The target is the pyocin activator protein PrtN from Alteromonadales.

Target sequence: MEKSQLDELTNDIERELYSYIGPLLFGKHLYAALGFSSHDAFRQALSRKTIPVEIFTLPNRRGRFALSREVARWLASERLKPKRIKEEIQT

Starting nanobody, numbered sequentially along the chain: QLQLVESGGGLVQAGGSLRLSCTASGSTILMGWFRQGPGKEREFVAYIFSRSGNTYYADSVKGRFTISRDNAKNTLYLQMNSLKSEDTAVYYCAALAVSPEALQFVWGKGTRVTVSS

Predicted complex (target, then binder):
């Protein structure tokens, strides 16, 4: 996928996240979007500093936040790239 | 919880056509298709955005495959024309789902397409 097509995909994802949720992701929306199965899995990744987007706190709010724009960029770049995926012959 | 139900896979001769369908049970930001051929990694095929209708295609399928969506039926389609043996794969419906409970990428169970020479 060319860089310009990737930029367009990122913009489209961000627009939708902004419309459906807003400029910030948090709670289950955040950790599920990043592919974590639970809040505990997210917390462990956070403590190991292995989360692929910037995570921050706000002065008067509990919990962790990410910019929808940054999550959109990560989704576009990582979900479109080929990954090492197990073959279908498992079981 | 979002459910994706696929259909339309089967055996087809090279040069032929096939249409895949996928029905979603809930709201999606985008839907698309991935595929995994024998001994290969899973690869992106096409995306379509639910509201804008914007589409994205892998270079290997441009001009031969068409992704579309029927919003009234909440159904995603992949029209595959001019099929080649390298198109043989399990095709997975996928969606970026949005609900009060989740924002997550969800996969269907897959439907097998075999292109014989």
């Amino acid at each position: 996928m060319e860089k310009s097509q990737l930029d367009e995909l990122t913009n489209d994802i961000e627009r939708e996240l902004y419309s459906y949720i807003g400029p910030l992701l948090f709670g289950k929306h955040l950790y599920a979007a990043l592919g974590f199965s639970s809040h505990d899995a997210f917390r462990q990744a956070l403590s190991r500093k292995t989360i692929p987007v910037e995570i921050f706190t706000l002065p008067n709010r509990r919990g962790r936040f990410a910019l929808s724009r940054e999550v959109a960029r990560w989704l576009a770049s990582e979900r479109l790239k080929p990954k090492r995926i197990k073959e279908e012959i498992q079981t | 919880q979002l459910q994706l139900v696929e259909s339309g896979g089967g055996l087809v001769q090279a040069g032929g056509s096939l249409r895949l369908s996928c029905t979603a049970s809930g709201s999606t930001i985008l839907m698309g298709w991935f595929r995994q051929g024998p001994g290969k990694e899973r690869e992106f095929v096409a995306y379509i955005f639910s509201r804008s209708g914007n589409t994205y295609y892998a270079d290997s399928v441009k001009g031969r495959f068409t992704i579309s969506r029927d919003n009234a039926k909440n159904t995603l389609y992949l029209q595959m024309n001019s099929l080649k043996s390298e198109d043989t794969a399990v095709y997975y419906c996928a969606a970026l789902a949005v609900s009060p409970e989740a924002l997550q990428f969800v996969w269907g169970k897959g439907t097998r397409v075999t292109v014989s020479s």

All structures and effects on binding described here are computed, not measured.

## Tyr56Asn/Ala102Gln

The first mutant makes two substitutions in the starting nanobody, which serves as the template until a better design replaces it. Binder Tyr56 lies against target Gln5, Glu8 and Leu9, with hydrogen bonds to Asp12 and to the backbone of Glu8 and Leu9. Binder Ala102 only grazes target His29.

The pair is computed to be strongly unfavorable, and the mutant cannot be placed reliably on the target. Loss of the well-connected tyrosine is the likelier cause, although the two effects are not separated.

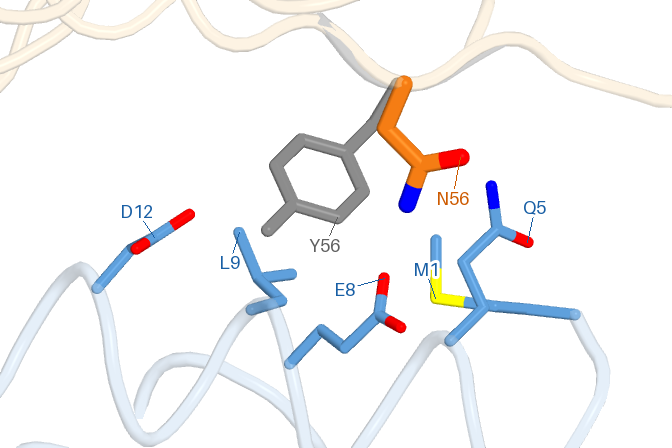
Tyr56Asn near target Met1, Gln5, Glu8, Leu9 and Asp12 (blue), with the old side chain gray, the new one orange, and the mutant overlaid on the template's pose. Here and below, any dashes link polar atoms that lie close in one sampled model; only those that persist from model to model count as bonds in the text.

## Ser52Asn

Binder Ser52, which has no consistent contact with the target, becomes a longer asparagine. The substitution is computed to be about neutral and is not kept. Asn52 reaches target Asp12 with a hydrogen bond, but such a bond may do little more than replace those both groups make with water.

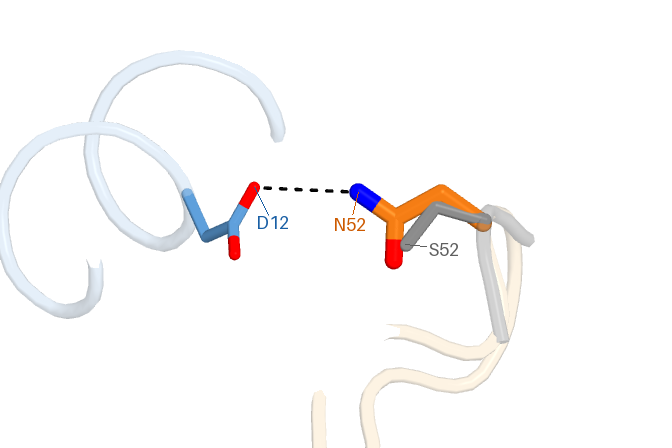
Ser52Asn beside target Asp12.

## Leu103Thr

Threonine replaces binder Leu103, which nestles among target Leu17, Ile21, Leu25, His29 and Ala33 and shares a backbone hydrogen bond with Ala33. The computed effect is essentially neutral, and the template retains leucine.

Thr103 keeps the Ala33 interactions and hydrogen-bonds to His29, but gives up Leu17, Ile21 and Leu25. Nearby, binder Ala102 meets target Lys28, while binder Ser99 loses its bond to His29. The new contacts seem to compensate for the lost nonpolar packing.

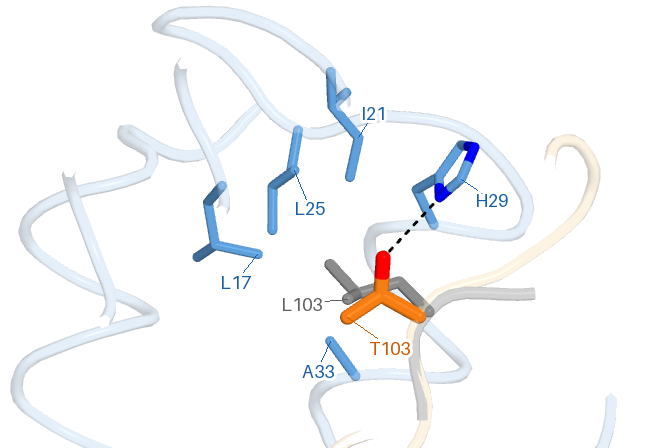
Leu103Thr among target Leu17, Ile21, Leu25, His29 and Ala33.

## Phe105Trp

Binder Phe105 rests against target Arg79, and this mutant enlarges its ring to an indole. The change is computed to be highly unfavorable. No dependable binding geometry emerges, so contacts cannot explain the result. Tryptophan generally pairs well with arginine, which suggests a problem of size or shape.

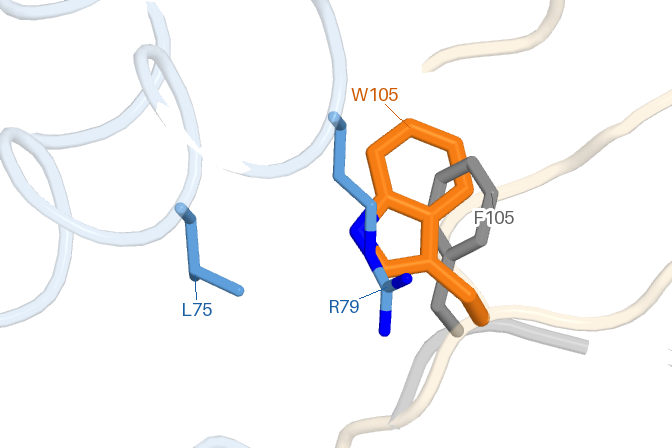
Phe105Trp with target Leu75 and Arg79.

## Tyr47Ala

Binder Tyr47, a framework residue in contact with target Leu80, is cut back to alanine. This truncation is computed to be unfavorable, and the template stands. Ala47 makes no lasting contact, probably because a methyl group is too short to cover Leu80. A new backbone hydrogen bond between binder Arg42 and target Lys83 apparently does not make up the difference.

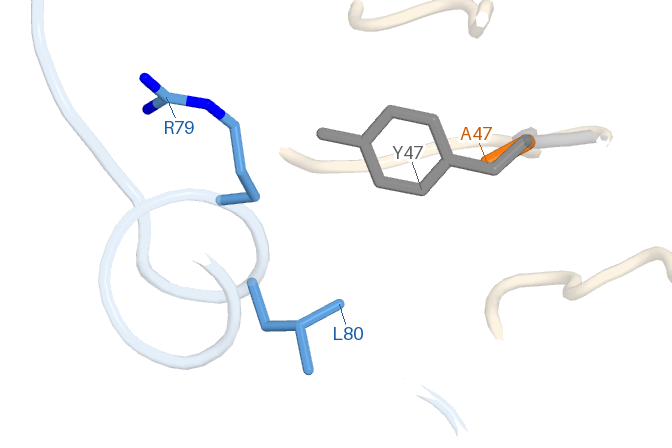
Tyr47Ala near target Arg79 and Leu80.

## Tyr56Ile

Isoleucine takes the place of binder Tyr56, which packs and hydrogen-bonds along the target helix at Gln5, Glu8, Leu9 and Asp12. The computed outcome is strongly unfavorable, with the nanobody's placement left uncertain. Hydrophobicity alone appears insufficient here, since isoleucine offers neither a flat ring nor a hydroxyl.

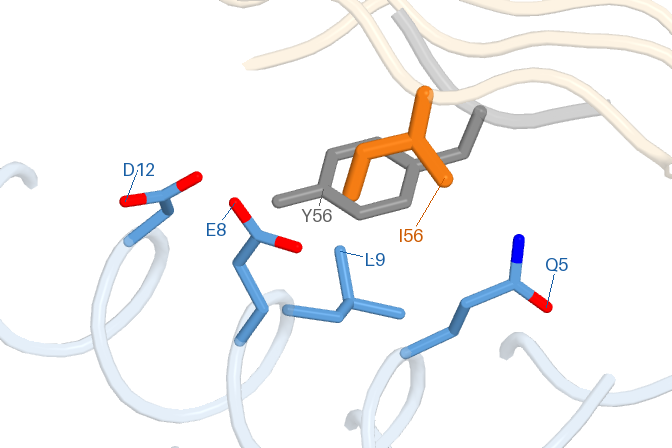
Tyr56Ile alongside target Gln5, Glu8, Leu9 and Asp12.

## Phe105Ala

This substitution removes the ring that binder Phe105 lays against target Arg79. It is computed to be unfavorable, though less so than tryptophan, and again yields no trustworthy arrangement of the complex. With both a smaller and a larger residue disfavored, the position seems to suit a side chain of about phenylalanine's size.

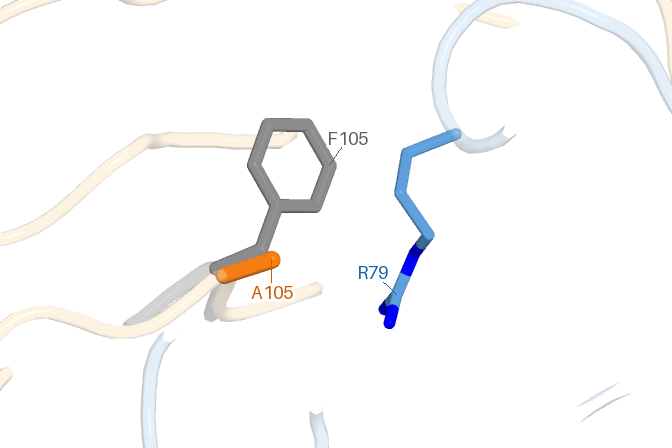
Phe105Ala next to target Arg79.

## Gln104Met

Binder Gln104, which contacts target Ala32, is exchanged for methionine, similar in length but nonpolar. The exchange is computed to make little difference, so glutamine stays. Met104 only brushes Ala32, suggesting that this side-chain contact contributes little.

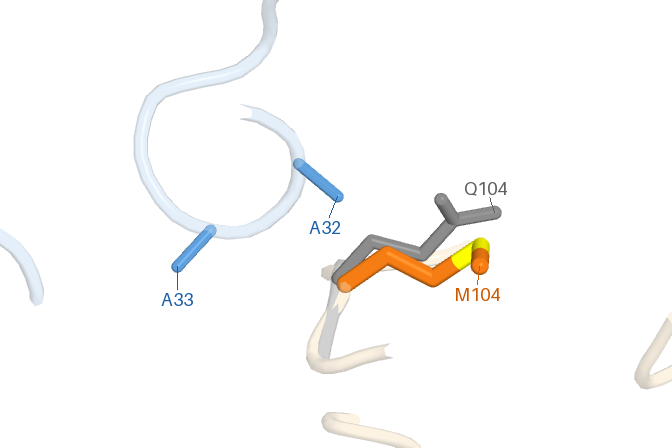
Gln104Met near target Ala32 and Ala33.

## Phe49Ile

Binder Phe49 spreads across target Leu9, Asp12, Ile13 and Glu16. Replacing it with isoleucine is computed to be favorable, and this mutant becomes the template.

Ile49 touches only Asp12 and Glu16, while binder Arg51 now packs against Glu16 as well as forming a salt bridge with it. The smaller side chain may let its polar neighbors settle more comfortably against this acidic stretch of helix. A residue that touches more of the target is not necessarily the better fit.

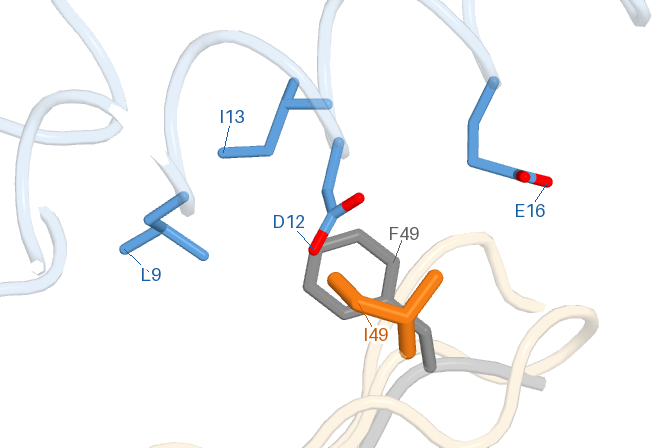
Phe49Ile facing target Leu9, Asp12, Ile13 and Glu16.

## Pro100Ser

In the new template, the backbone of binder Pro100 hydrogen-bonds to target His29. Serine at this position is computed to be roughly neutral and is not adopted. The same bond persists, as is reasonable for a main-chain interaction, and the loop apparently does not need proline's rigidity to present it.

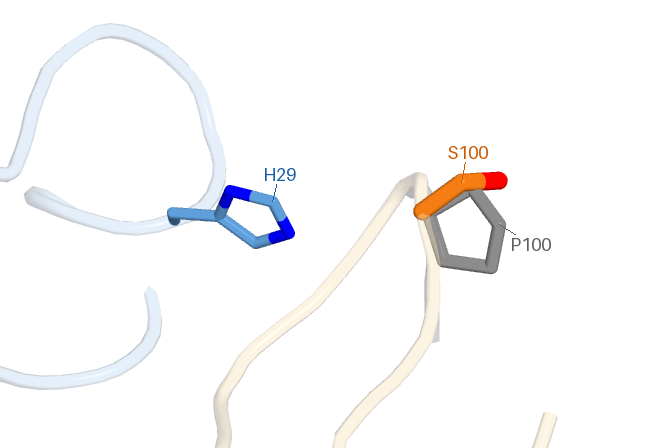
Pro100Ser beside target His29.

## Tyr56Trp

Binder Tyr56 now lies on target Glu8 and Leu9, hydrogen-bonding to the Glu8 backbone and to Asp12. Its replacement by tryptophan is computed to be very unfavorable, and the mutant has no well-defined position on the target. Aromatic character is evidently not enough. The indole is bulkier and probably cannot put a hydrogen-bonding group where tyrosine holds its hydroxyl.

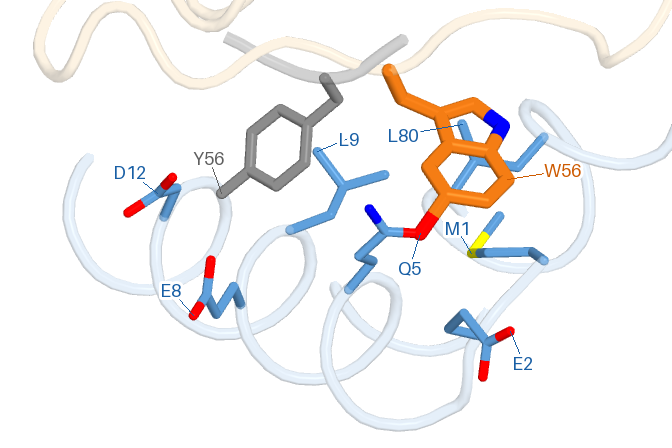
Tyr56Trp with target Met1, Glu2, Gln5, Glu8, Leu9, Asp12 and Leu80.

## Arg51Tyr

Tyrosine is substituted for binder Arg51, which lies against target Glu16, forms a salt bridge with it and hydrogen-bonds to target Ser19. The result is computed to be strongly unfavorable. Tyr51 makes only glancing contact with Glu16, and binder Leu96 also parts from target Leu75. The likely explanation is that a rigid, neutral ring cannot reproduce arginine's charge pairing and flexible reach.

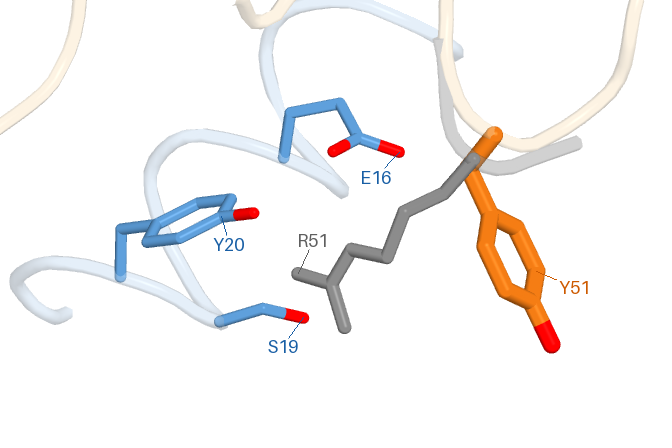
Arg51Tyr near target Glu16, Ser19 and Tyr20.

## Ser52Asn/Asn54His

Two neighboring binder residues change together: Ser52, which has no regular target partner, and Asn54, which hydrogen-bonds to target Asp12. The combination is computed to be favorable, and both substitutions join Ile49 in the template.

Asn52 and His54 each hydrogen-bond to Asp12, plausibly enclosing its carboxylate more fully. Ser52Asn alone is neutral in the starting design, so the gain could come from His54, from the pairing, or from Asn52 behaving differently beside Ile49.

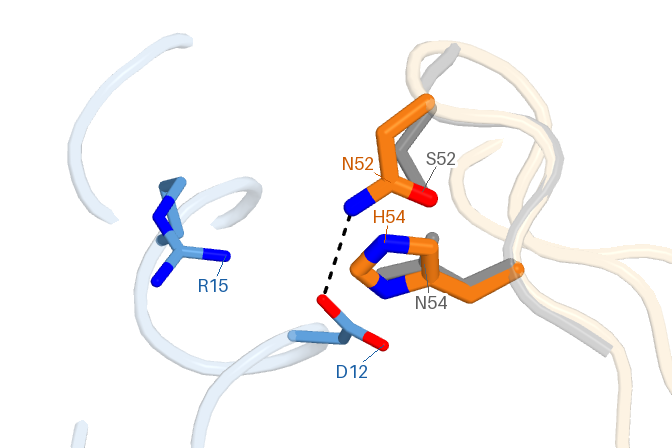
Ser52Asn/Asn54His with target Asp12 and Arg15.

## Tyr47Leu

In this template, binder Tyr47 contacts target Leu9 and Leu80 and hydrogen-bonds to the backbone of target Arg79. Leucine in its place is computed to be favorable and is carried forward.

Leu47 keeps both leucine contacts without the hydrogen bond. Elsewhere, binder Leu30, Phe34 and Ile49 gain packing against target Ile13, Leu80 and Glu16, respectively. Leucine seems long enough to reach the nonpolar patch that alanine misses, yet compact enough to let the surrounding surfaces close in.

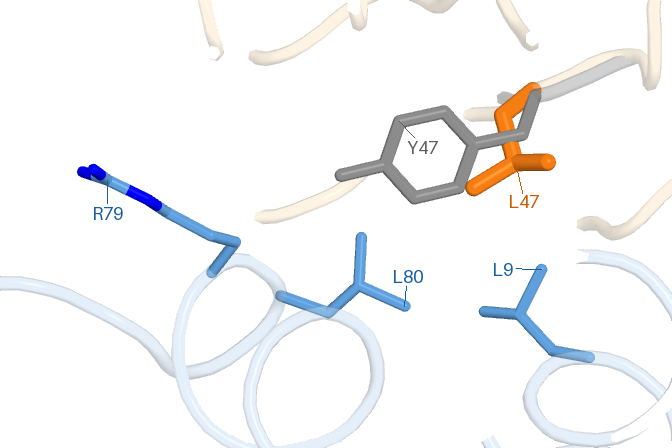
Tyr47Leu near target Leu9, Arg79 and Leu80.

## Leu47Pro

The newly installed binder Leu47, touching target Leu9 and Leu80, is changed to proline. This mutant is computed to be highly unfavorable. Pro47 holds neither contact, and binder Leu30 trades target Ile13 for Leu80. Like alanine, proline probably lacks the reach, and it may also distort the framework strand by restricting the backbone and removing an amide hydrogen.

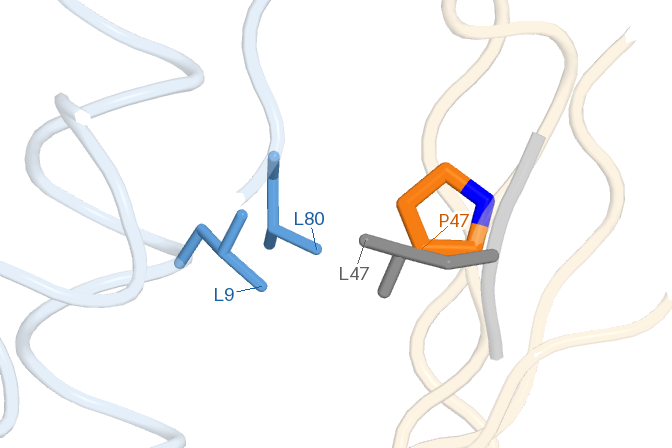
Leu47Pro with target Leu9 and Leu80.

## Leu96Val

Binder Leu96, at the base of the third antigen-binding loop, meets target Leu75. Shortening it to valine is computed to be unfavorable by a wide margin. Val96 has no stable target contact, and binder Ile49 and Leu103 lose their packing with target Glu16 and Leu25, respectively. Leucine's extra length may help seat the wider interface, or valine's branching near the backbone may alter the loop.

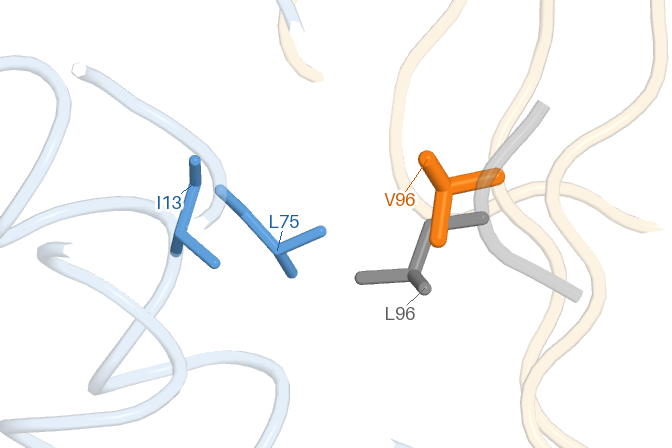
Leu96Val near target Ile13 and Leu75.

## Leu47Phe/Leu103Lys

This mutant alters two binder leucines. Leu47 touches target Leu9 and Leu80, while Leu103 sits among target Leu17, Ile21, Leu25, His29 and Ala33, with a backbone hydrogen bond to Ala33. Together the substitutions are computed to be strongly unfavorable.

The nanobody shifts on the target. Phe47 still reaches Leu9 and Leu80 and adds target Met1, but Lys103 has no steady partner. Some contacts form elsewhere, while others vanish, including the salt bridge from binder Arg51 to target Glu16. The cost of burying a charge in a largely nonpolar site is a plausible cause, though neither substitution is tested alone.

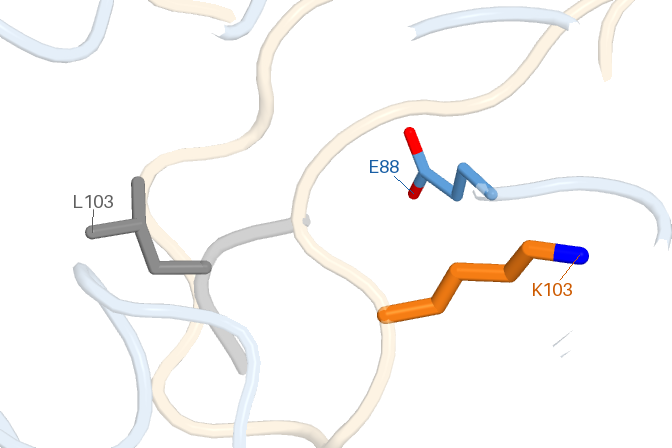
Leu103Lys with target Glu88, the template overlaid on the mutant's pose.

## Arg51Phe/Tyr56His

Phenylalanine replaces binder Arg51, the partner of target Glu16 and Ser19, and histidine replaces binder Tyr56, which engages target Gln5, Glu8, Leu9 and Asp12. The computed effect is very unfavorable, leaving the template unchanged. No reliable complex is obtained, and the blame cannot be apportioned. Still, the result agrees with the single mutants, in which each position is sensitive on its own.

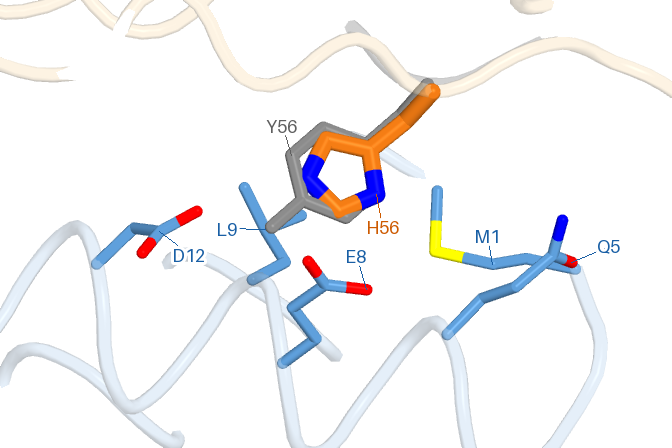
Tyr56His near target Met1, Gln5, Glu8, Leu9 and Asp12.

## What the predictions favor

The best design overall is Tyr47Leu/Phe49Ile/Ser52Asn/Asn54His. It is computed to be far more favorable than the starting nanobody, and its interface is predicted with moderate confidence.

Final sequence: QLQLVESGGGLVQAGGSLRLSCTASGSTILMGWFRQGPGKEREFVALIISRNGHTYYADSVKGRFTISRDNAKNTLYLQMNSLKSEDTAVYYCAALAVSPEALQFVWGKGTRVTVSS

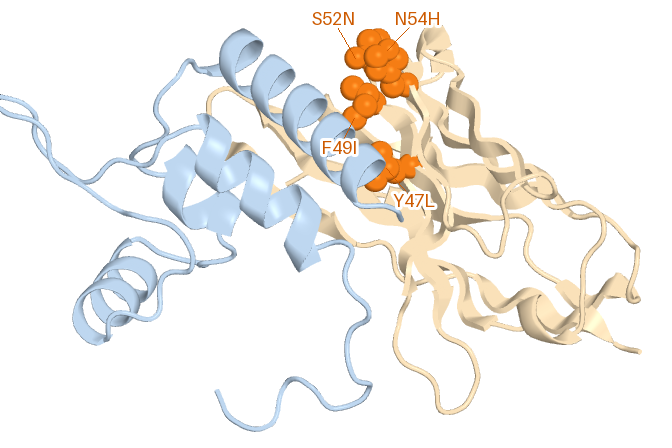
The final complex, with the target pale blue, the binder pale orange, and the side chains that differ from the start as orange spheres.

Along the target's acidic helix, the predictions favor precisely placed polar groups. Binder position 56 calls for tyrosine, whose ring and hydroxyl suit the stretch from target Gln5 to Asp12, and position 51 for arginine, opposite target Glu16 and Ser19. Every mutant that replaces either is computed to be strongly unfavorable. Binder Asn52 and His54 are favored as a pair around target Asp12, with isoleucine preferred to phenylalanine at nearby position 49.

At the nonpolar contacts, the predictions favor a close match in size: leucine at binder position 47 for target Leu9 and Leu80, leucine at 96 for target Leu75, and phenylalanine at 105 against target Arg79. They argue against alanine or proline at 47, valine at 96, and alanine or tryptophan at 105. Binder position 103 accepts leucine or threonine, both of which preserve the backbone bond to target Ala33, whereas lysine is suspect on the evidence of a double mutant. Positions 100 and 104 tolerate the substitutions tried, with no predicted gain.